The surface this nanobody covers is mostly helical, with a stretch rich in aspartates lying beside hydrophobic side chains near the target's C-terminus. The target is a DUF2513 domain-containing protein from a Dehalococcoidia bacterium.

Target sequence: MKRDLDLMREIMLDLENRPHYKGSLKIYNSTPTDLELMHGVELSQEDTCNASPEKYHNALLLHDAEFIKENYHFAGVRRASNTEIYISRLTNSGHDFLDSIRDDGILSKVKTRLLAVGGEASLEVIRALATSLIKQQLGID

Starting nanobody: QVQLQESGGGLVQAGGSLRLSCAASGNILSRGVAGWYRQAPGKEREFVAAIITASNIKYADSVKGRFTISRDNAKNTVYLQMNSLKPEDTAVYYCASGVKKYWGQGTQVTVSS

Here is the predicted structure of the unmutated complex.
Amino acid sequence: MKRDLDLMREIMLDLENRPHYKGSLKIYNSTPTDLELMHGVELSQEDTCNASPEKYHNALLLHDAEFIKENYHFAGVRRASNTEIYISRLTNSGHDFLDSIRDDGILSKVKTRLLAVGGEASLEVIRALATSLIKQQLGID
Amino acid sequence: QVQLQESGGGLVQAGGSLRLSCAASGNILSRGVAGWYRQAPGKEREFVAAIITASNIKYADSVKGRFTISRDNAKNTVYLQMNSLKPEDTAVYYCASGVKKYWGQGTQVTVSS
């Protein structure tokens, strides 16, 4: 599974806009079809959108970078079985990262720069690059 | 439809203070990039201050230590506190949101000697 900045931004935007009453954001390491078969019930629209091995992998990358916090009730057990992640909130650094890639134009330029150097960089390097591109466009030295 | 509205401009003596406000009809000022620019007569529009992220605020060298940008997310409003004003600060001040995506109409600041 590869890093996907569009999926990361989607996850973080969902967390930022999530009403308190919905509780943790759940992302499943399975397709909607497989998850329905496992649970024996039809999925909600939210669970359908969040049943994705690729989205799950990108949520783990956000967690590794400390940009999201897991719900402590379910942490460890569910991830040890590699089935799902429960996310309670963005961290302060997660908010900063989201802000750096929120603009579609900036994210597009980040992707272009990453392709030019082989596509690999840590999320902290990506945040710094995005911030530098923002500064250039704002006219900041 | 997104609209930015600046206020708080006016005439002030050198050494004085003004506080500019920028309000938006949408949530565009409560998150992401927000900033202030200014344009003096016969000059190009120049950067003054920006909130790039919650933890990353930048100022033009000419205003560092005198101007403070801040944001009130509850009011969807961005402020520019301008202290120790100088005649060279005379300009139309513009609020911007996003990466120069949305602009206000501008508010005149005039600093007399």

Numbering runs sequentially along each chain and follows no antibody scheme. Every structure and binding effect here, however plausible, is computed rather than measured. Each variant is built on and compared with the baseline, the best design so far. Mutated positions always belong to the nanobody, and the residues they touch belong to the target.

## Variant 1: position 52

The first mutation is isoleucine 52 to threonine, in CDR2, where the isoleucine rests against the target's Ile134 and Lys135. The short version: likely much worse binding. No reliable docked structure emerges, probably because a smaller, polar side chain covers this hydrophobic spot poorly.

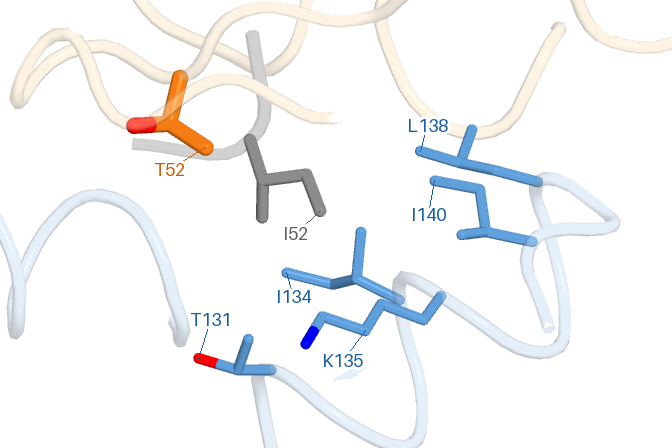
Isoleucine 52 (old side chain, gray) to threonine (new, orange), with target residues including Ile134 and Lys135 in blue. Throughout, dashed lines are the polar contacts of just the one model drawn; only those that persist from model to model count as bonds in the text.

## Variant 2: positions 55 and 58

Two CDR2 mutations come together: serine 55 to asparagine and lysine 58 to arginine. Ser55 hydrogen-bonds to the target's Asp96, while Lys58 touches Ile140 and the similarly charged Lys135. Introducing the pair is predicted to leave binding about the same, so the baseline stays. Asn55 keeps the hydrogen bonds and Arg58 still puts a positive charge beside Lys135, so the chemistry apparently changes little.

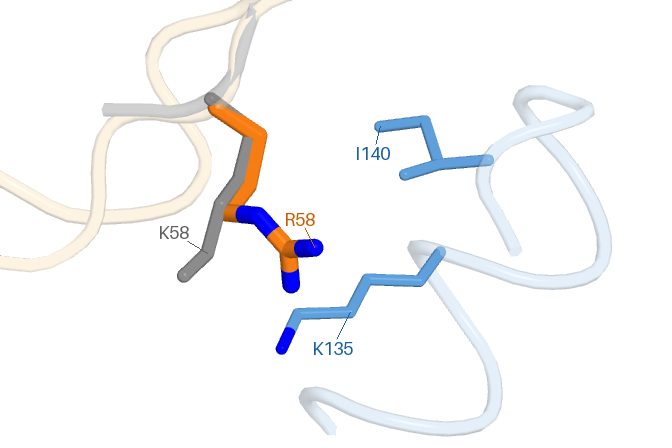
Lysine 58 to arginine, with the target's Lys135 and Ile140.

## Variant 3: position 29

This variant changes leucine 29 to serine, at a CDR1 position with no lasting target contact. Bottom line: improved predicted binding, and Ser29 joins the baseline. The serine makes no lasting contact either, so the effect is presumably indirect. The nanobody's Arg71 gains a salt bridge to the target's Asp99, and its Arg31 loses an unfavorable approach to the target's Arg102. A shift in the loop could account for both.

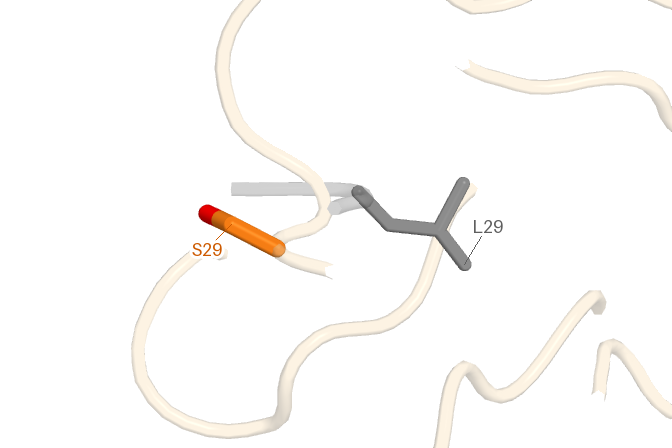
Leucine 29 to serine, with no target residue near enough to draw.

## Variant 4: positions 31, 52 and 56

The mutations are arginine 31 to tyrosine, isoleucine 52 to tyrosine and asparagine 56 to proline. Arg31 forms a salt bridge with the target's Glu16, Ile52 meets Ile134 and Lys135, and Asn56 grazes Thr131 and Lys135. In their presence, modelled binding appears greatly diminished. The complex has no dependable arrangement. Crowding at 52, the lost charge or a proline-constrained loop could each be responsible.

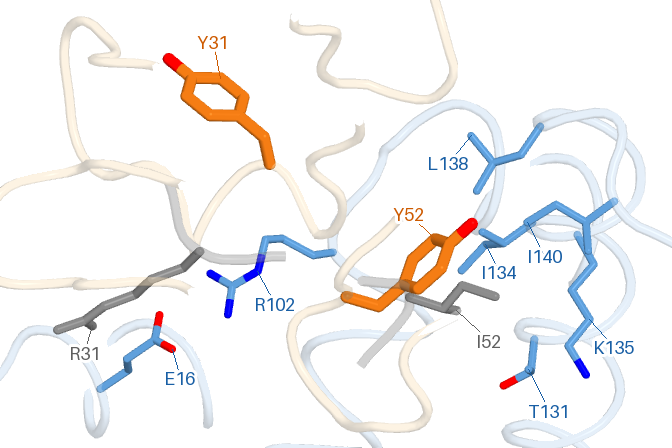
Isoleucine 52 and arginine 31 to tyrosine, with the target's Glu16, Arg102, Ile134 and Lys135.

## Variant 5: position 99

In CDR3, valine 99 to leucine alters a residue nestled among the target's Asp103, Ile106, Gln137 and Leu138. The short version: likely no real change in predicted binding, and valine stays. Leucine keeps those contacts and reaches Ile134, while the nanobody's Arg71 loses its salt bridge. This largely hydrophobic site seems to accept either aliphatic residue.

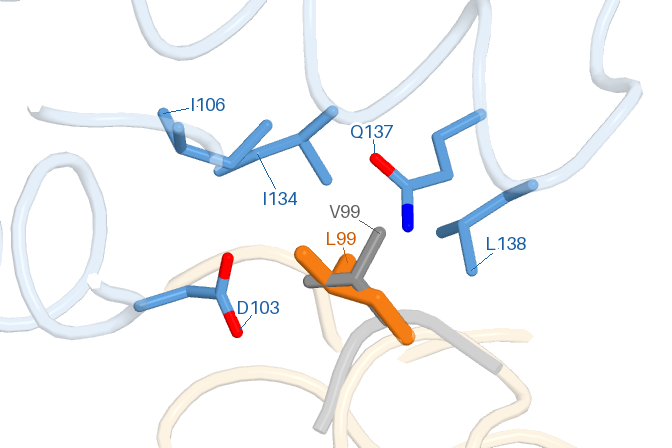
Valine 99 to leucine, with the target's Ile106, Ile134, Gln137 and Leu138.

## Variant 6: position 53

Next is threonine 53 to arginine, in CDR2, where the threonine lies against the target's Asp96, Asp99 and Ser100. Introducing arginine is expected to lower binding sharply. No convincing complex forms. Although the aspartates offer complementary charge, there may be too little room for so long a side chain.

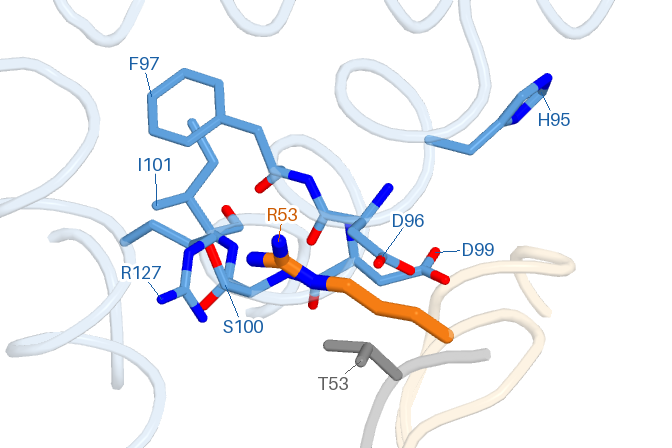
Threonine 53 to arginine, with the target's Asp96, Asp99, Ser100 and Arg127.

## Variant 7: positions 98, 99 and 100

CDR3 receives glycine 98 to arginine, valine 99 to leucine and lysine 100 to arginine. Gly98 has no regular partner, Val99 occupies the site by the target's Ile106, and Lys100 leans on Leu138. Bottom line: poorer predicted binding. Arg98 finds no partner, and Leu99 lacks valine's backbone hydrogen bond to Gln137, although Arg100 bonds to that residue's backbone. Since leucine alone is neutral, suspicion falls on the arginines or on the combination.

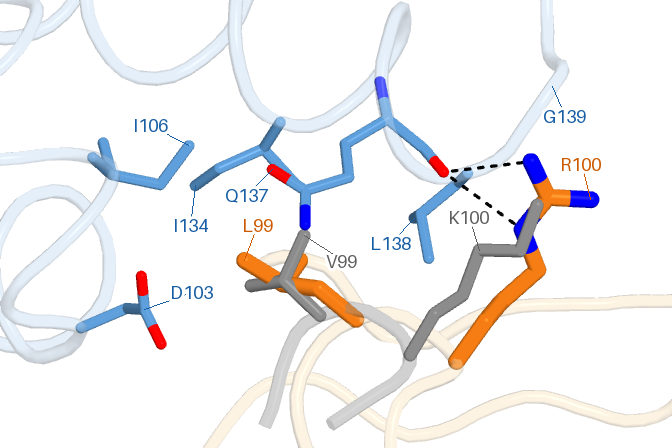
Valine 99 to leucine and lysine 100 to arginine, with the target's Ile106, Gln137 and Leu138.

## Variant 8: positions 33 and 52

Valine 33 to tyrosine, in CDR1, accompanies isoleucine 52 to glycine. Both original residues touch the target's Ile134, with Val33 also meeting Leu138 and Ile52 meeting Lys135. With these mutations, computed binding appears severely diminished. The nanobody's placement becomes uncertain. Glycine removes a hydrophobic side chain and tyrosine may crowd the surface, but their effects cannot be separated.

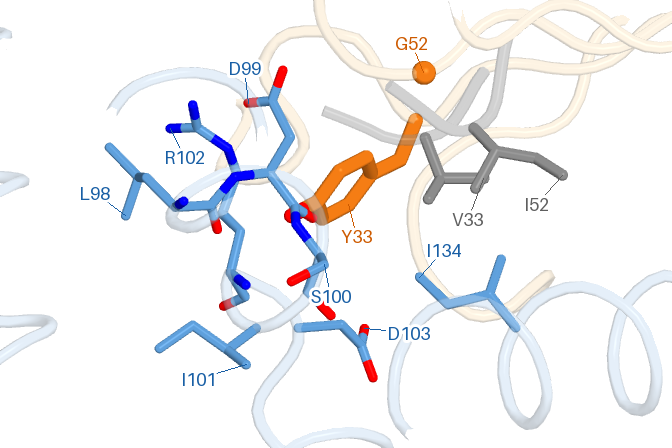
Valine 33 to tyrosine and isoleucine 52 to glycine, with the target's Asp99, Arg102 and Ile134.

## Variant 9: position 99

Valine 99 to arginine revisits the residue surrounded by the target's Asp103, Ile106, Gln137 and Leu138. The short version: likely far weaker binding. The model offers no trustworthy complex. A site that takes valine or leucine probably resists a long, charged group, even with Asp103 nearby.

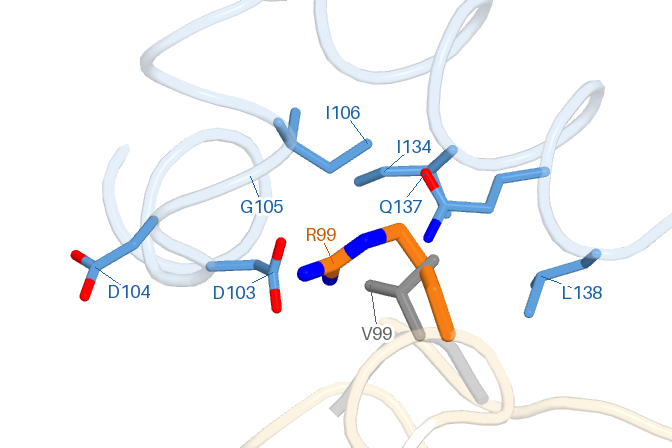
Valine 99 to arginine, with the target's Asp103, Ile106, Ile134 and Leu138.

## Variant 10: position 53

Threonine 53 to lysine places a flexible amine where threonine meets the target's Asp96, Asp99 and Ser100. Introducing it is predicted to reduce binding greatly. As with arginine, no clear binding arrangement results, suggesting that charge cannot make up for a poor fit.

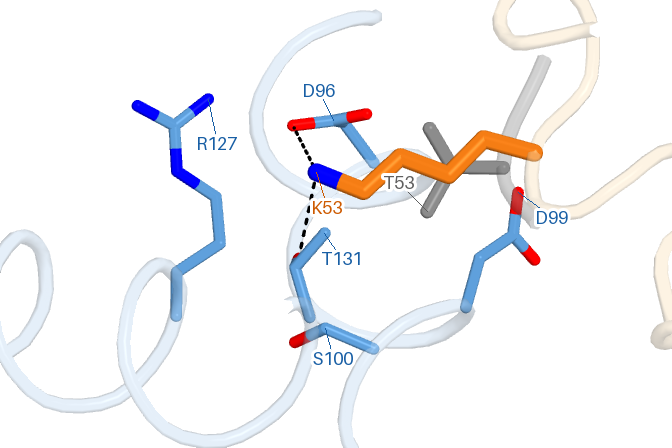
Threonine 53 to lysine, with the target's Asp96, Asp99, Ser100 and Arg127.

## Variant 11: positions 52, 98 and 100

This variant combines isoleucine 52 to valine, glycine 98 to alanine and lysine 100 to arginine. Ile52 touches the target's Ile134 and Lys135, Gly98 has no steady partner, and Lys100 touches Leu138. Bottom line: binding is expected to be poorer. Val52 keeps Ile134 but loses Lys135, Ala98 adds no contact, and Arg100 bonds to the Gln137 backbone. The nanobody's Ala54 also gains a backbone hydrogen bond to the target's Asp99. Thinner packing at 52 may contribute, but so may the changes at 98 and 100, both also mutated in variant 7.

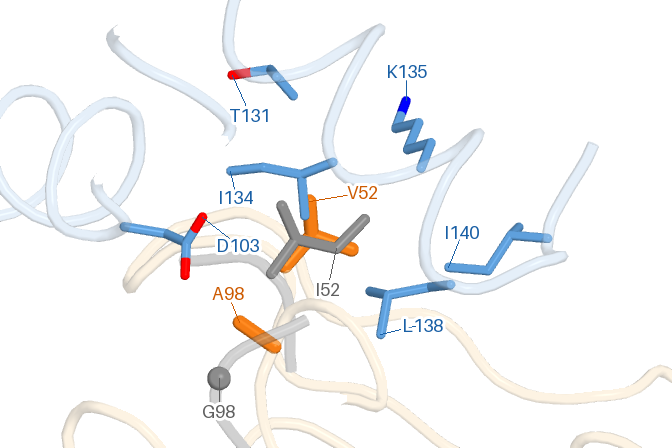
Isoleucine 52 to valine and glycine 98 to alanine, with the target's Asp103, Ile134 and Lys135.

## Variant 12: positions 32 and 56

Glycine 32 to threonine is paired with asparagine 56 to lysine. Gly32, in CDR1, only brushes the target's Asp99 and Arg102, as Asn56 does Thr131 and Lys135. In their presence, predicted binding appears much diminished. No credible docking remains. Threonine may not fit where glycine does, or the new lysine may be repelled by the target's Lys135.

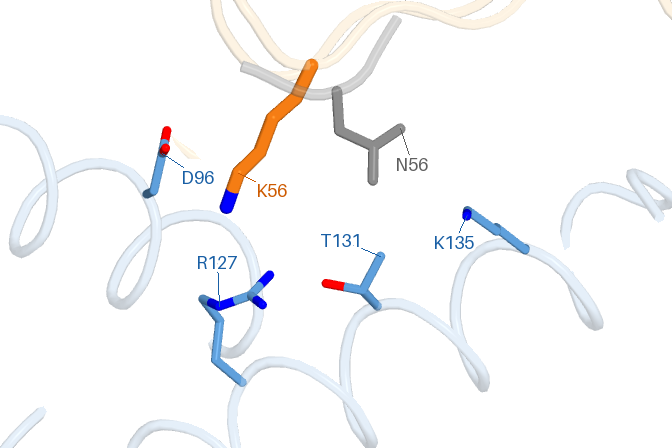
Asparagine 56 to lysine, with the target's Asp96, Arg127, Thr131 and Lys135.

## Variant 13: position 53

Threonine 53 to leucine brings an uncharged side chain to the contact with the target's Asp96, Asp99 and Ser100. The short version: likely a large loss of binding. Again the complex is poorly defined. Arginine, lysine and leucine are all larger than threonine and lack its hydroxyl, so this spot seems to want something small and polar.

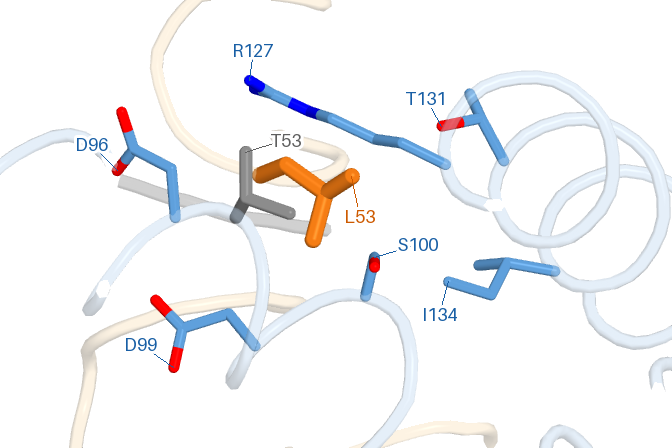
Threonine 53 to leucine, with the target's Asp96, Asp99 and Ser100.

## Variant 14: position 55

Serine 55 to phenylalanine replaces a hydrogen-bond partner of the target's Asp96. Introducing the ring is expected to lower binding. Phe55 lies against Asp96 without bonding to it, and the nanobody's Arg71 loses its salt bridge. Because asparagine is tolerated in variant 2, the aspartate probably needs a polar partner here.

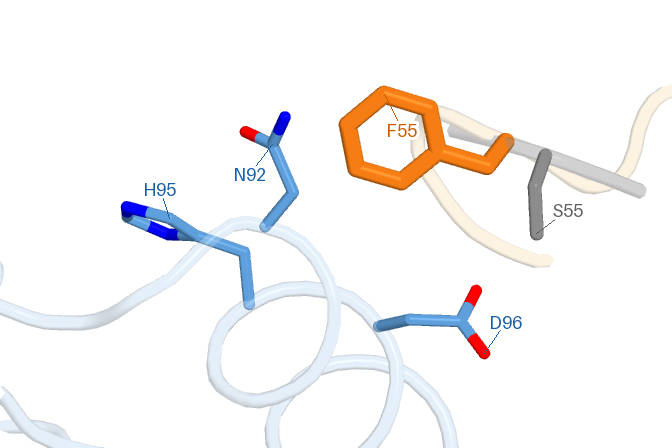
Serine 55 to phenylalanine, with the target's Asn92, His95 and Asp96.

## Variant 15: positions 31, 56 and 58

The mutations are arginine 31 to lysine, asparagine 56 to leucine and lysine 58 to glutamate. Arg31 pairs with the target's Glu16, Asn56 skims Thr131 and Lys135, and Lys58 touches Ile140 close to the positive Lys135. Bottom line: improved computed binding, and all three enter the baseline. Glu58 forms a salt bridge with Lys135, Leu56 settles against Thr131, and Lys31 touches Glu16 without a salt bridge. The nanobody's Arg71 also loses its bridge, which therefore looks dispensable. Turning repulsion into attraction at 58 is an appealing explanation, though no variant isolates it.

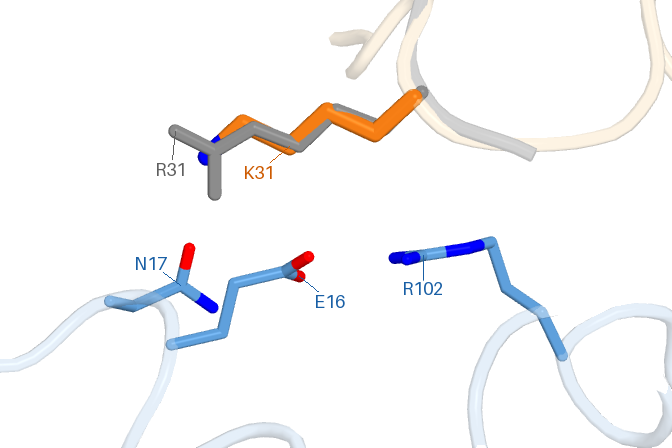
Arginine 31 to lysine, with the target's Glu16, Asn17 and Arg102.

## Variant 16: positions 33 and 54

Valine 33 to asparagine comes with alanine 54 to histidine. Val33 touches the target's Ile134 and Leu138, while Ala54, in CDR2, hydrogen-bonds through its backbone to Asp96 and Asp99. With this pair, predicted binding appears enhanced, and both are kept. His54 retains the backbone bonds, adds a hydrogen bond to Asn92, and rests against His95 and Asp96. Asn33 touches only Leu138, while the nanobody's Val99 now reaches Ile134. The histidine's added contacts may outweigh some packing lost elsewhere, but the credit belongs to the pair.

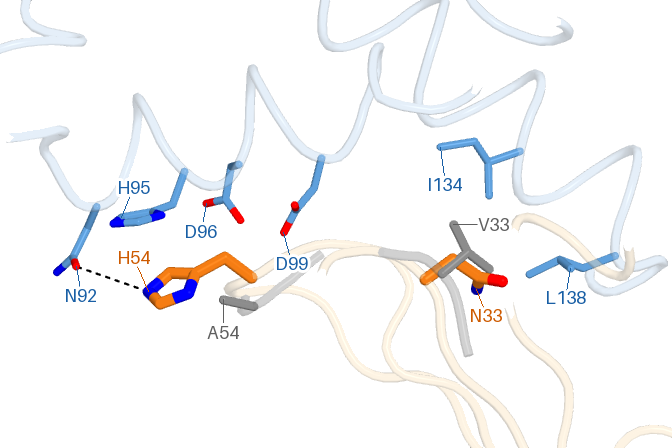
Alanine 54 to histidine and valine 33 to asparagine, with the target's Asn92, His95, Asp96 and Leu138.

## What this target wants

The best design is variant 16, which carries Ser29, Lys31, Asn33, His54, Leu56 and Glu58 and is predicted to bind far better than the starting nanobody.

Final sequence: QVQLQESGGGLVQAGGSLRLSCAASGNISSKGNAGWYRQAPGKEREFVAAIITHSLIEYADSVKGRFTISRDNAKNTVYLQMNSLKPEDTAVYYCASGVKKYWGQGTQVTVSS

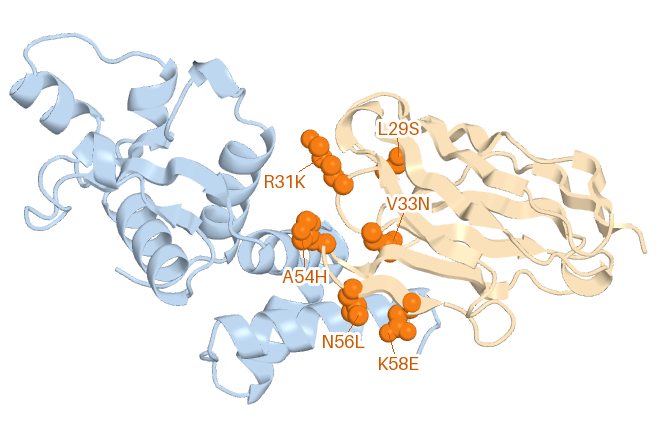
The whole final complex, with the target pale blue, the nanobody pale orange and side chains that differ from the start as orange spheres.

The predictions favor a polar CDR2 against the target's Asp96 and Asp99: a small threonine at 53 and a hydrogen-bonding serine or asparagine at 55. For the hydrophobic patch of the target's Ile106, Ile134 and Leu138, they favor isoleucine at 52 and valine or leucine at 99.

Around that core, they favor serine at 29 and, with the caution that each arrives alongside other mutations, histidine at 54 reaching the target's Asn92 and glutamate at 58 facing its Lys135.

They argue against larger side chains at 53, threonine at 52, phenylalanine at 55 and arginine at 99. Replacing the glycines at 32 and 98 is also suspect, though tested only in combination. On this surface, a nearby opposite charge seems useful only when the side chain also fits.